Reshaping a minibinder against a Leptospira PilZ domain protein

The binder covered a helix near the C-terminus of a PilZ domain-containing protein from Leptospira. This surface offered leucine, valine and isoleucine side chains, bordered by glutamates and followed by a short tail. The binder was a 68-residue miniprotein with three helices.

Target sequence: MSGSPDKQPRSHRYHPGVYADYIIQIEFGLITLHAKIGNISETGICLILNGEDLNMTESVYGSVIEKKSGKRIEFEGDIIWVGEETIDDKIRFVYGLKFREPLILTESLVLINLSLQDP

Starting binder: DKKRLRRRKRQLKNVYKTSDSPELKPLYKEMMDAIDNAMENGDEKDFRKFMRLVKKAMELLDRLEAQQ

Structure prediction before any mutation:
């Protein structure tokens, strides 16, 4: 299969540790599951899941949940890519999701994202 | 990547506008000035100052939330 350059990132920068205070709850169809944040922006999120390769090609509904406060941001989005990555020596499924409406990120998420900037 | 920095600055500006914290709001303003300097000069020193302010803001936010 030739089509995309290998250097097109499917998310070379997964940062689950810095987002440890957050968890994602998603619903699609009759399925409810939890995921970790790989990365997040106003326009999308990379979800890290343990478990089966699920065919999430439909709209999904979910929430970004801060564990300690219970605060949540609800979102709707579409899965635009899926992949497998080795994270912490485990093979995990990762999903790129585009939000239908941009999210307003929490203060802590903005600061976390700023802390990940490199010169 | 300057595109990422510009996007992040926009988010920071929104956080600054909506913050009511007398401790955090001035710090966010300081951060916006520092990120502008870092983008304009491209100097590692200016970027390190911005990153120190980010860490300071994260620590301050954690302390303020723990007091509630």
């Amino acid at each position: 299969m030739s089509g995309s350059p290998d250097k097109q990132p499917r998310s070379h920068r997964y940062h689950p540790g810095v987002y440890a205070d957050y968890i994602i709850q998603i619903e699609f169809g009759l399925i409810t599951l939890h995921a970790k944040i790989g990365n997040i922006s106003e326009t999308g999120i990379c979800l890290i899941l343990n478990g089966e390769d699920l065919n999430m090609t439909e709209s999904v509904y979910g929430s970004v949940i801060e564990k300690k406060s219970g605060k949540r941001i609800e979102f709707e989005g579409d899965i635009i890519w899926v992949g497998e990555e080795t994270i912490d020596d485990k093979i995990r499924f990762v999903y790129g999701l585009k939000f239908r409406e941009p999210l307003i990120l929490t203060e802590s998420l903005v600061l976390i994202n700023l802390s990940l900037q490199d010169p | 990547d300057k595109k990422r920095l510009r996007r992040r600055k926009r988010q920071l500006k929104n956080v600054y506008k909506t913050s009511d914290s007398p401790e955090l709001k001035p710090l966010y303003k300081e951060m916006m000035d520092a990120i502008d300097n870092a983008m304009e000069n491209g100097d590692e020193k200016d970027f390190r100052k911005f990153m120190r302010l980010v860490k300071k803001a994260m620590e301050l936010l954690d302390r303020l939330e723990a007091q509630q």

Every structure and every effect on binding described here came from computation, and none was measured. Each round applied several swaps to the binder and compared the result with the baseline, the best design up to that point.

Round 1. Predicted affinity for R8Q+Q11T+Y28E was severely compromised. In the starting binder, Arg8 and Gln11 of helix 1 lay against the target's Leu114 and Glu42. Tyr28 of helix 2 hydrogen-bonded to the target's Glu107 and touched its Leu111. The variant had no reliable placement, but putting a glutamate beside Glu107 plausibly turned attraction into repulsion.

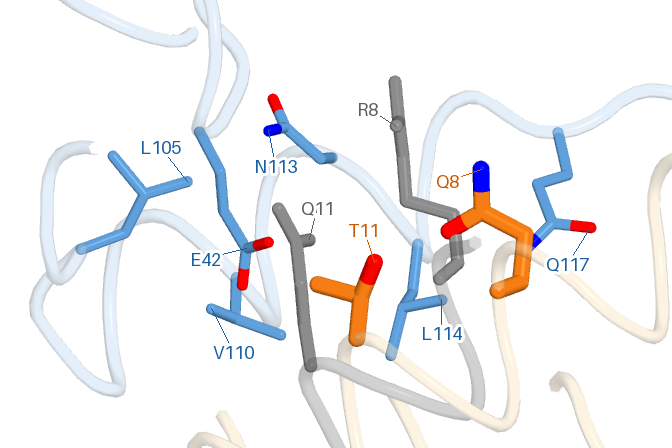
R8Q and Q11T near the target's Glu42, Val110 and Leu114, with old side chains gray, new ones orange and target residues blue. Each close-up shows one of several predicted models, with close polar atoms joined by dashes; only those that persist from model to model count as bonds in the text.

Round 2. When S19T+M58Q+D62A was introduced, predicted binding held about steady, and the baseline stayed. Thr19, in a binder loop, gained a hydrogen bond to the target's Glu107. On helix 3, Met58 had covered the target's Leu111, Ile112 and Ser115, whereas the more polar Gln58 kept only Leu111. Gain and loss may have cancelled, or both may have mattered little.

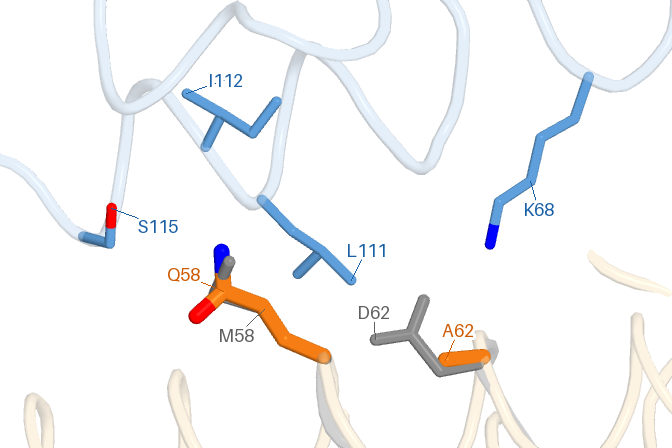
M58Q and D62A with the target's Lys68, Leu111, Ile112 and Ser115.

Round 3. Introducing F47V+F50Y+V54F lowered predicted binding sharply. On helix 3, Phe47 had rested on the target's tail, from Gln117 to Pro119, while Phe50 and Val54 met its Leu114. No dependable complex emerged. Valine may have been too small to cover the tail, or phenylalanine too bulky for position 54.

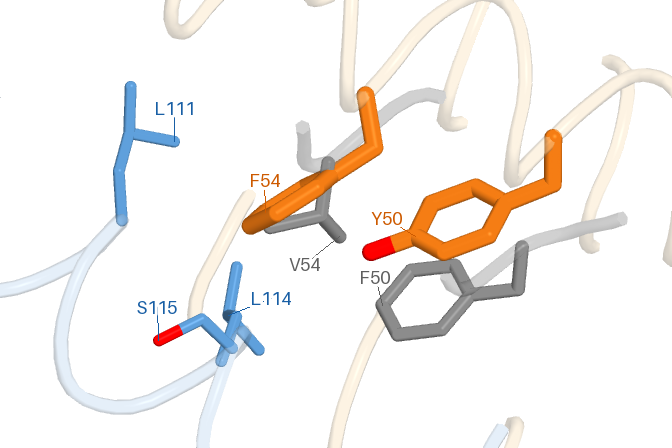
V54F and F50Y with the target's Leu111, Leu114 and Ser115.

Round 4. With R8T+V54S+E65K, the binder was predicted to hold the target far more loosely. The new contacts looked attractive: Thr8 hydrogen-bonded to the target's Gln117, and Lys65 replaced a like-charge encounter with the target's Glu66 by a salt bridge. However, Ser54 lost valine's contact with the target's Ser115 and set a hydroxyl against its Leu114. That loss of nonpolar surface may have outweighed the polar gains.

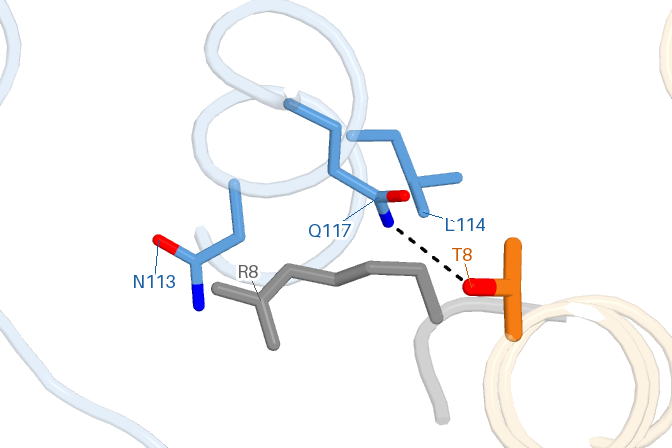
R8T with the target's Asn113, Leu114 and Gln117.

Round 5. Predicted affinity for R8S+F47W+M58W was compromised. Ser8 exchanged arginine's packing on the target's Leu114 for a hydrogen bond to its Gln117. Both tryptophans reached less of the target despite their size, Trp47 losing Asp118 and Trp58 losing Ser115, which suggested that the broad rings fitted poorly.

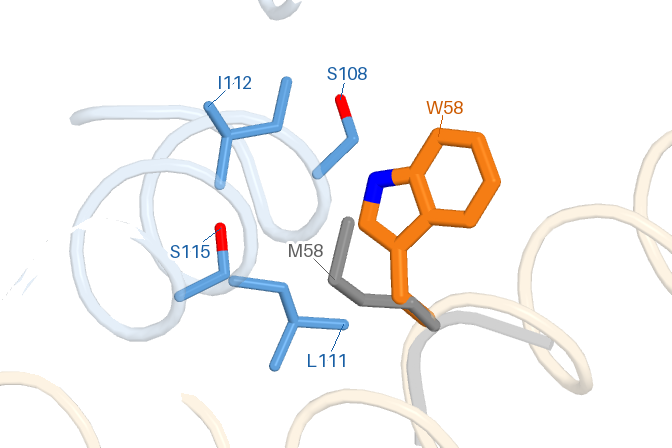
M58W with the target's Ser108, Leu111, Ile112 and Ser115.

Round 6. Once R4M+L5R+N14H+M31Q went in, the model showed looser binding. Positions 4 and 5 made no lasting contact before or after. Position 14 shifted from grazing the target's Glu42 to grazing its Ile104, and position 31, on helix 2, stayed at the fringe of its Leu111 and Leu114. These small changes did not explain the decline.

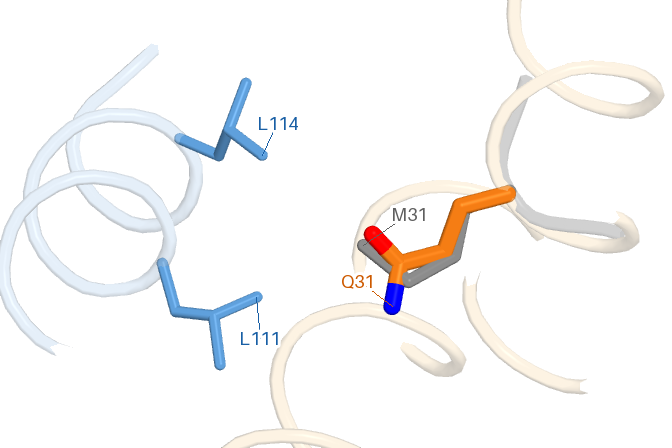
M31Q with the target's Leu111 and Leu114.

Round 7. Introducing R4G+N14R+Y16H+M58Q raised predicted binding, and this design became the baseline. Asn14, on helix 1, had only brushed the target's Glu42, but the longer, positive Arg14 formed a salt bridge with it. Arg8 also gained a hydrogen bond to the backbone of the target's Leu114. Gly4 and His16 had no stable partners, and Gln58 again kept only the target's Leu111. The salt bridge was a plausible source of the gain, although no variant tested it alone.

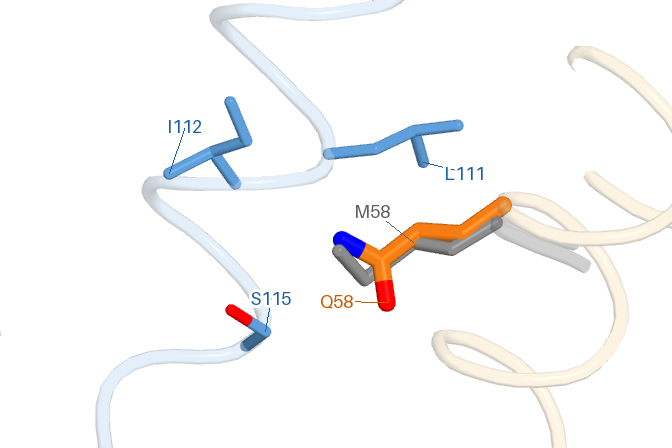
M58Q with the target's Leu111, Ile112 and Ser115.

Round 8. With Q11I+F50W+E65T, the binder was predicted to grip far more loosely than the new baseline. Ile11 settled on the target's Val110, Trp50 still met its Leu114, and Thr65 no longer approached its Glu66. Elsewhere, Arg8 moved from the backbone of the target's Leu114 and Leu116 toward its tail, and Met51 left its Ser115. The larger ring at 50 may have displaced these neighbours.

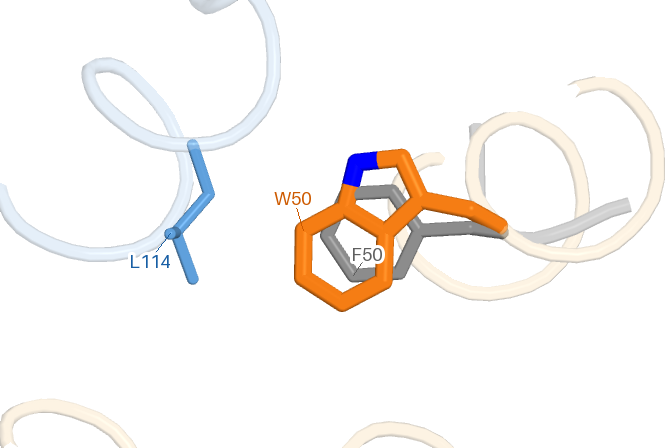
F50W with the target's Leu114.

Round 9. Predicted affinity for R7Q+M51V+Q58R was compromised. Arg58 added contact with the target's Ile112 and a hydrogen bond to its Ser115. Yet Gln7 lost arginine's hydrogen bond to the backbone of the target's Pro119, and Val51 fell short of Ser115. Shortening these side chains seemed to cost more than Arg58 returned.

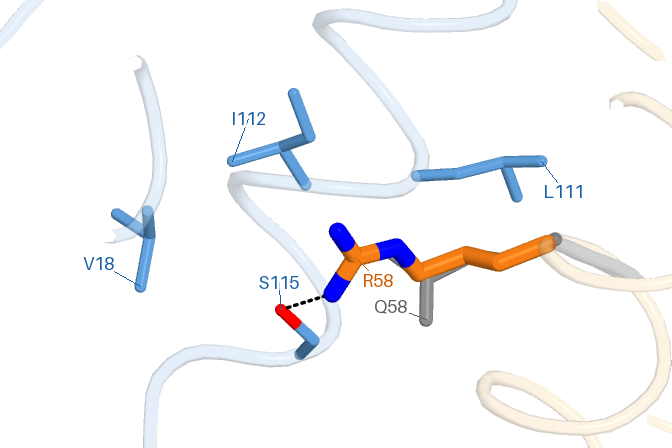
Q58R with the target's Val18, Leu111, Ile112 and Ser115.

Round 10. When R8G+V15M+M51K was introduced, the model showed tighter binding, and all three swaps were carried into the baseline. Met15 kept valine's contacts with the target's Glu107 and Val110 and extended to its Leu111. Lys51 still lay along the target's Ser115, and its amine could do what methionine's side chain could not, donating hydrogen bonds to the backbone of Ser115 and Gln117. Gly8 gave up arginine's backbone bonds, but helix 1 found other contacts. Leu5 met the target's Gln117, while Arg10 and Gln11 engaged its Glu42, and Arg14 now lay on its Ile104. The swaps may have worked together to reseat the helix.

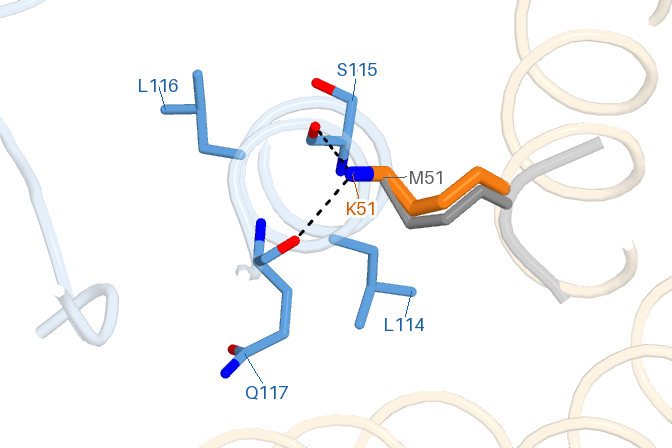
M51K with the target's Leu114, Ser115, Leu116 and Gln117.

Round 11. Introducing G8E+R10H+Q11L+L61M lowered predicted binding. Glu8 added packing on the target's Leu114 and Gln117, and Met61, on helix 3, reached its Leu111. However, His10 lost the salt bridge to the target's Glu42, and Leu11 could not hydrogen-bond to it. Extra packing apparently did not make up for leaving that carboxylate without these partners.

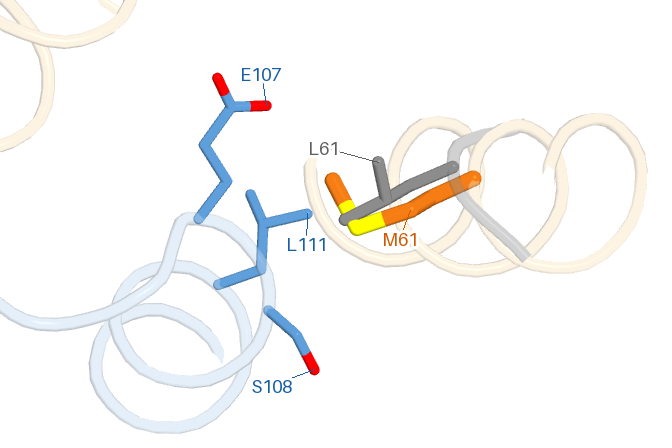
L61M with the target's Glu107, Ser108 and Leu111.

Round 12. With G4E+F50L+Q67A, the binder was predicted to bind much like the baseline, which was retained. Positions 4 and 67 remained peripheral. Leu50 lost the ring's contact with the target's Leu114, and Lys51 traded the target's Ser115 for a salt bridge with its Asp118. The aromatic ring at 50 thus appeared dispensable in this combination.

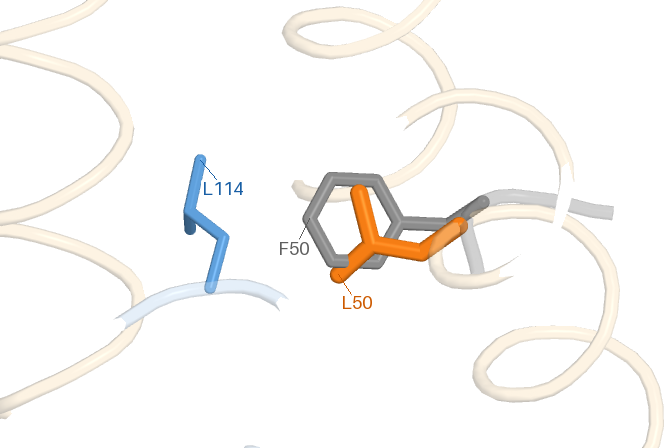
F50L with the target's Leu114.

Round 13. Predicted affinity for L5T+L12E+L61I+D62E was severely compromised. Leu5 had touched the target's Gln117, Leu12 its Leu114, and Leu61 its Glu107 and Ser108. The model could not place the variant with confidence. Glu12 was a likely suspect, since burying a charge against a leucine is costly.

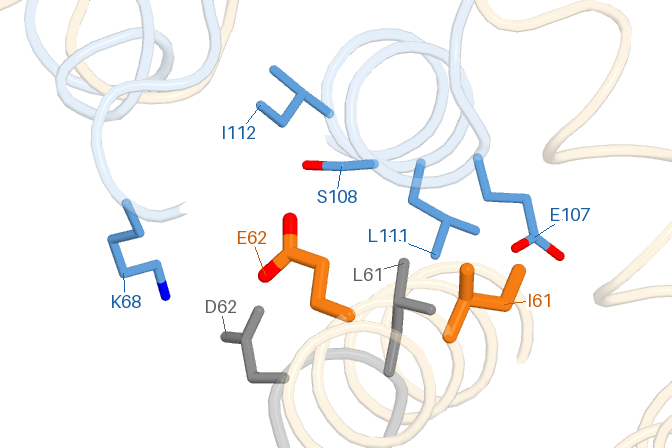
L61I and D62E laid onto the earlier design's pose, with the target's Lys68, Glu107, Ser108, Leu111 and Ile112.

Round 14. Once G4D+R14Q+L24F+F47W went in, the model showed much looser binding. Trp47 preserved the tail contacts, but Gln14 largely withdrew from the target's Ile104. Phe24, on helix 2, only skimmed the target's Glu107, while the unchanged Tyr28 lost both its hydrogen bond and its packing there. The new ring may have crowded the tyrosine out.

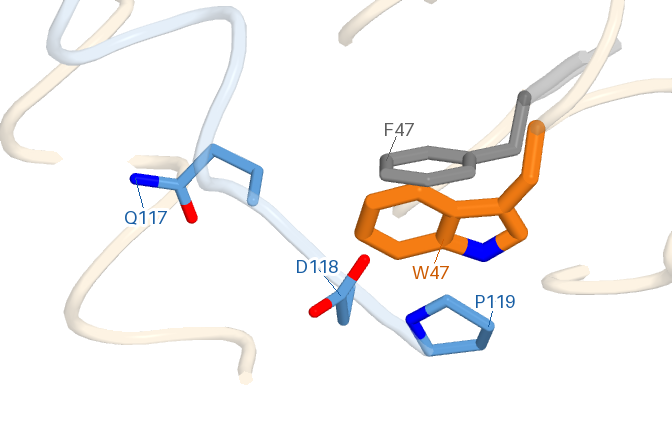
F47W with the target's Gln117, Asp118 and Pro119.

Round 15. Introducing R14V+F50M+A57E+L61V lowered predicted binding steeply, leaving no trustworthy pose. Ala57 of helix 3 had sat against the target's Leu111, a spot that probably could not accept a larger, charged side chain. The valines may also have been too short to reach the target's Ile104 from position 14 and its Glu107 and Ser108 from position 61.

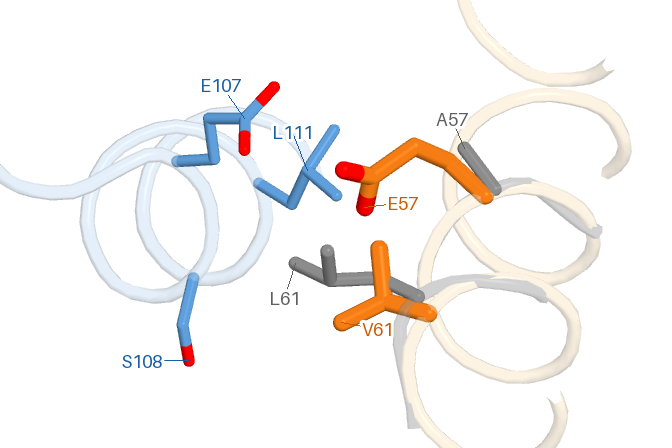
L61V and A57E laid onto the earlier design's pose, with the target's Glu107, Ser108 and Leu111.

Round 16. With R10W+R14E+Y28F+V54H, the binder was predicted to attach far more loosely, and its placement was uncertain. The swaps removed the charge that paired with the target's Glu42, added an acid nearby, and deleted the hydroxyl suited to its Glu107. They also put a polar ring where Val54 had met the target's Leu114. Any of these could have contributed.

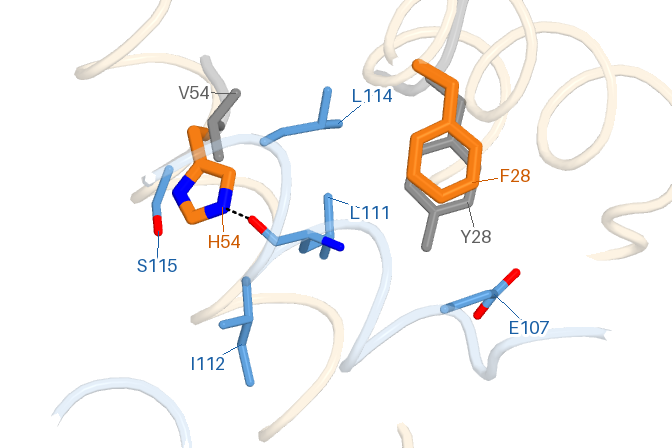
V54H and Y28F with the target's Glu107, Leu111, Ile112, Leu114 and Ser115.

Round 17. Predicted affinity for L24Y+F47W+E65A was severely compromised. Tyr24 hydrogen-bonded to the target's Glu107, but Tyr28 lost that residue, as in round 14, again suggesting competition between the rings. Trp47 kept only Pro119 of the target's tail, and Met15 left its Leu111. Ala65 removed the like charge near the target's Glu66 without rescuing the design.

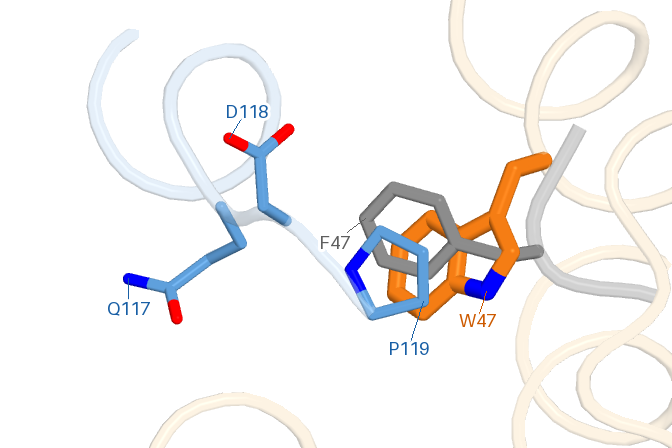
F47W with the target's Gln117, Asp118 and Pro119.

Round 18. When L5Q+F47I+K51P+L61I was introduced, the model showed looser binding. Gln5 drew back from the target's Gln117, Ile47 held only its Pro119, and Ile61 shifted from its Glu107 and Ser108 to Leu111. Proline, which donates no hydrogen bonds and strains a helix, lost all of Lys51's contacts. A weaker hold on the tail probably contributed to the decline.

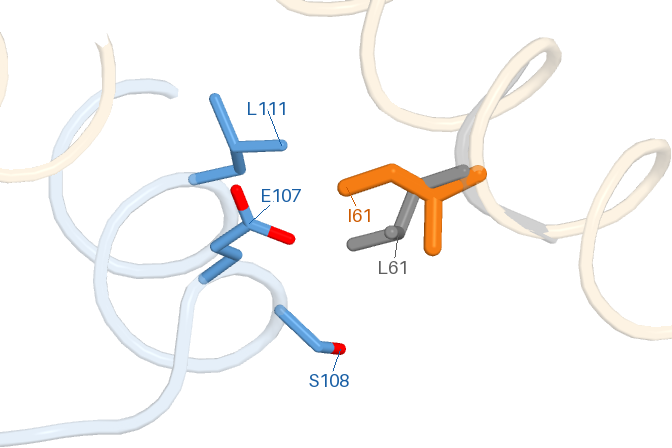
L61I with the target's Glu107, Ser108 and Leu111.

The best design overall was that of round 10, carrying R4G+R8G+N14R+V15M+Y16H+M51K+M58Q. It had a confidently modelled interface and was predicted to bind far better than the starting binder.

Final binder: DKKGLRRGKRQLKRMHKTSDSPELKPLYKEMMDAIDNAMENGDEKDFRKFKRLVKKAQELLDRLEAQQ

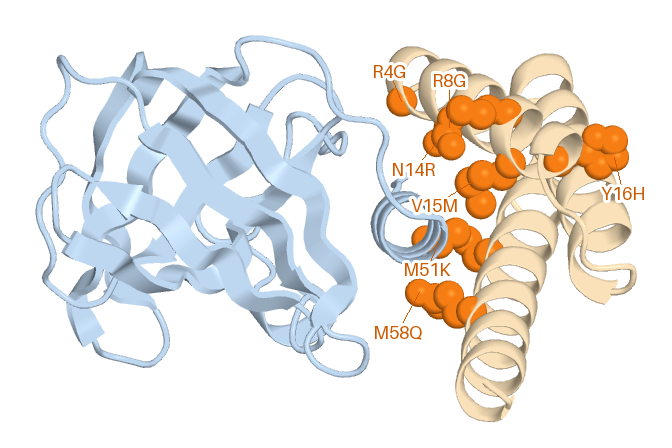
The whole final complex, with the target pale blue, the binder pale orange and side chains that differ from the start as orange spheres.

Because swaps always came in groups, the preferences at single positions remain inferences. The predictions favored nonpolar cover for the target's Val110, Leu111 and Leu114, supplied by the binder's Leu12, Met15, a compact Val54 and a small Ala57. Nearby, position 50 tolerated leucine as well as phenylalanine, and position 58 tolerated glutamine.

Around that core, the predictions favored donors and positive charges: Arg10 and Gln11 for the target's Glu42, Tyr28 for its Glu107, and Lys51 for the backbone of its Ser115 and Gln117. They also favored long Arg14 beside the target's Ile104, Leu61 against its Glu107 and Ser108, and Phe47 across its tail. They disfavored designs with acids at binder positions 12, 14, 28 or 57, rings at 24 or 54, or tryptophan at 47 or 50. Relieving the like-charge pairing of the binder's Glu65 with the target's Glu66 never came with a predicted gain.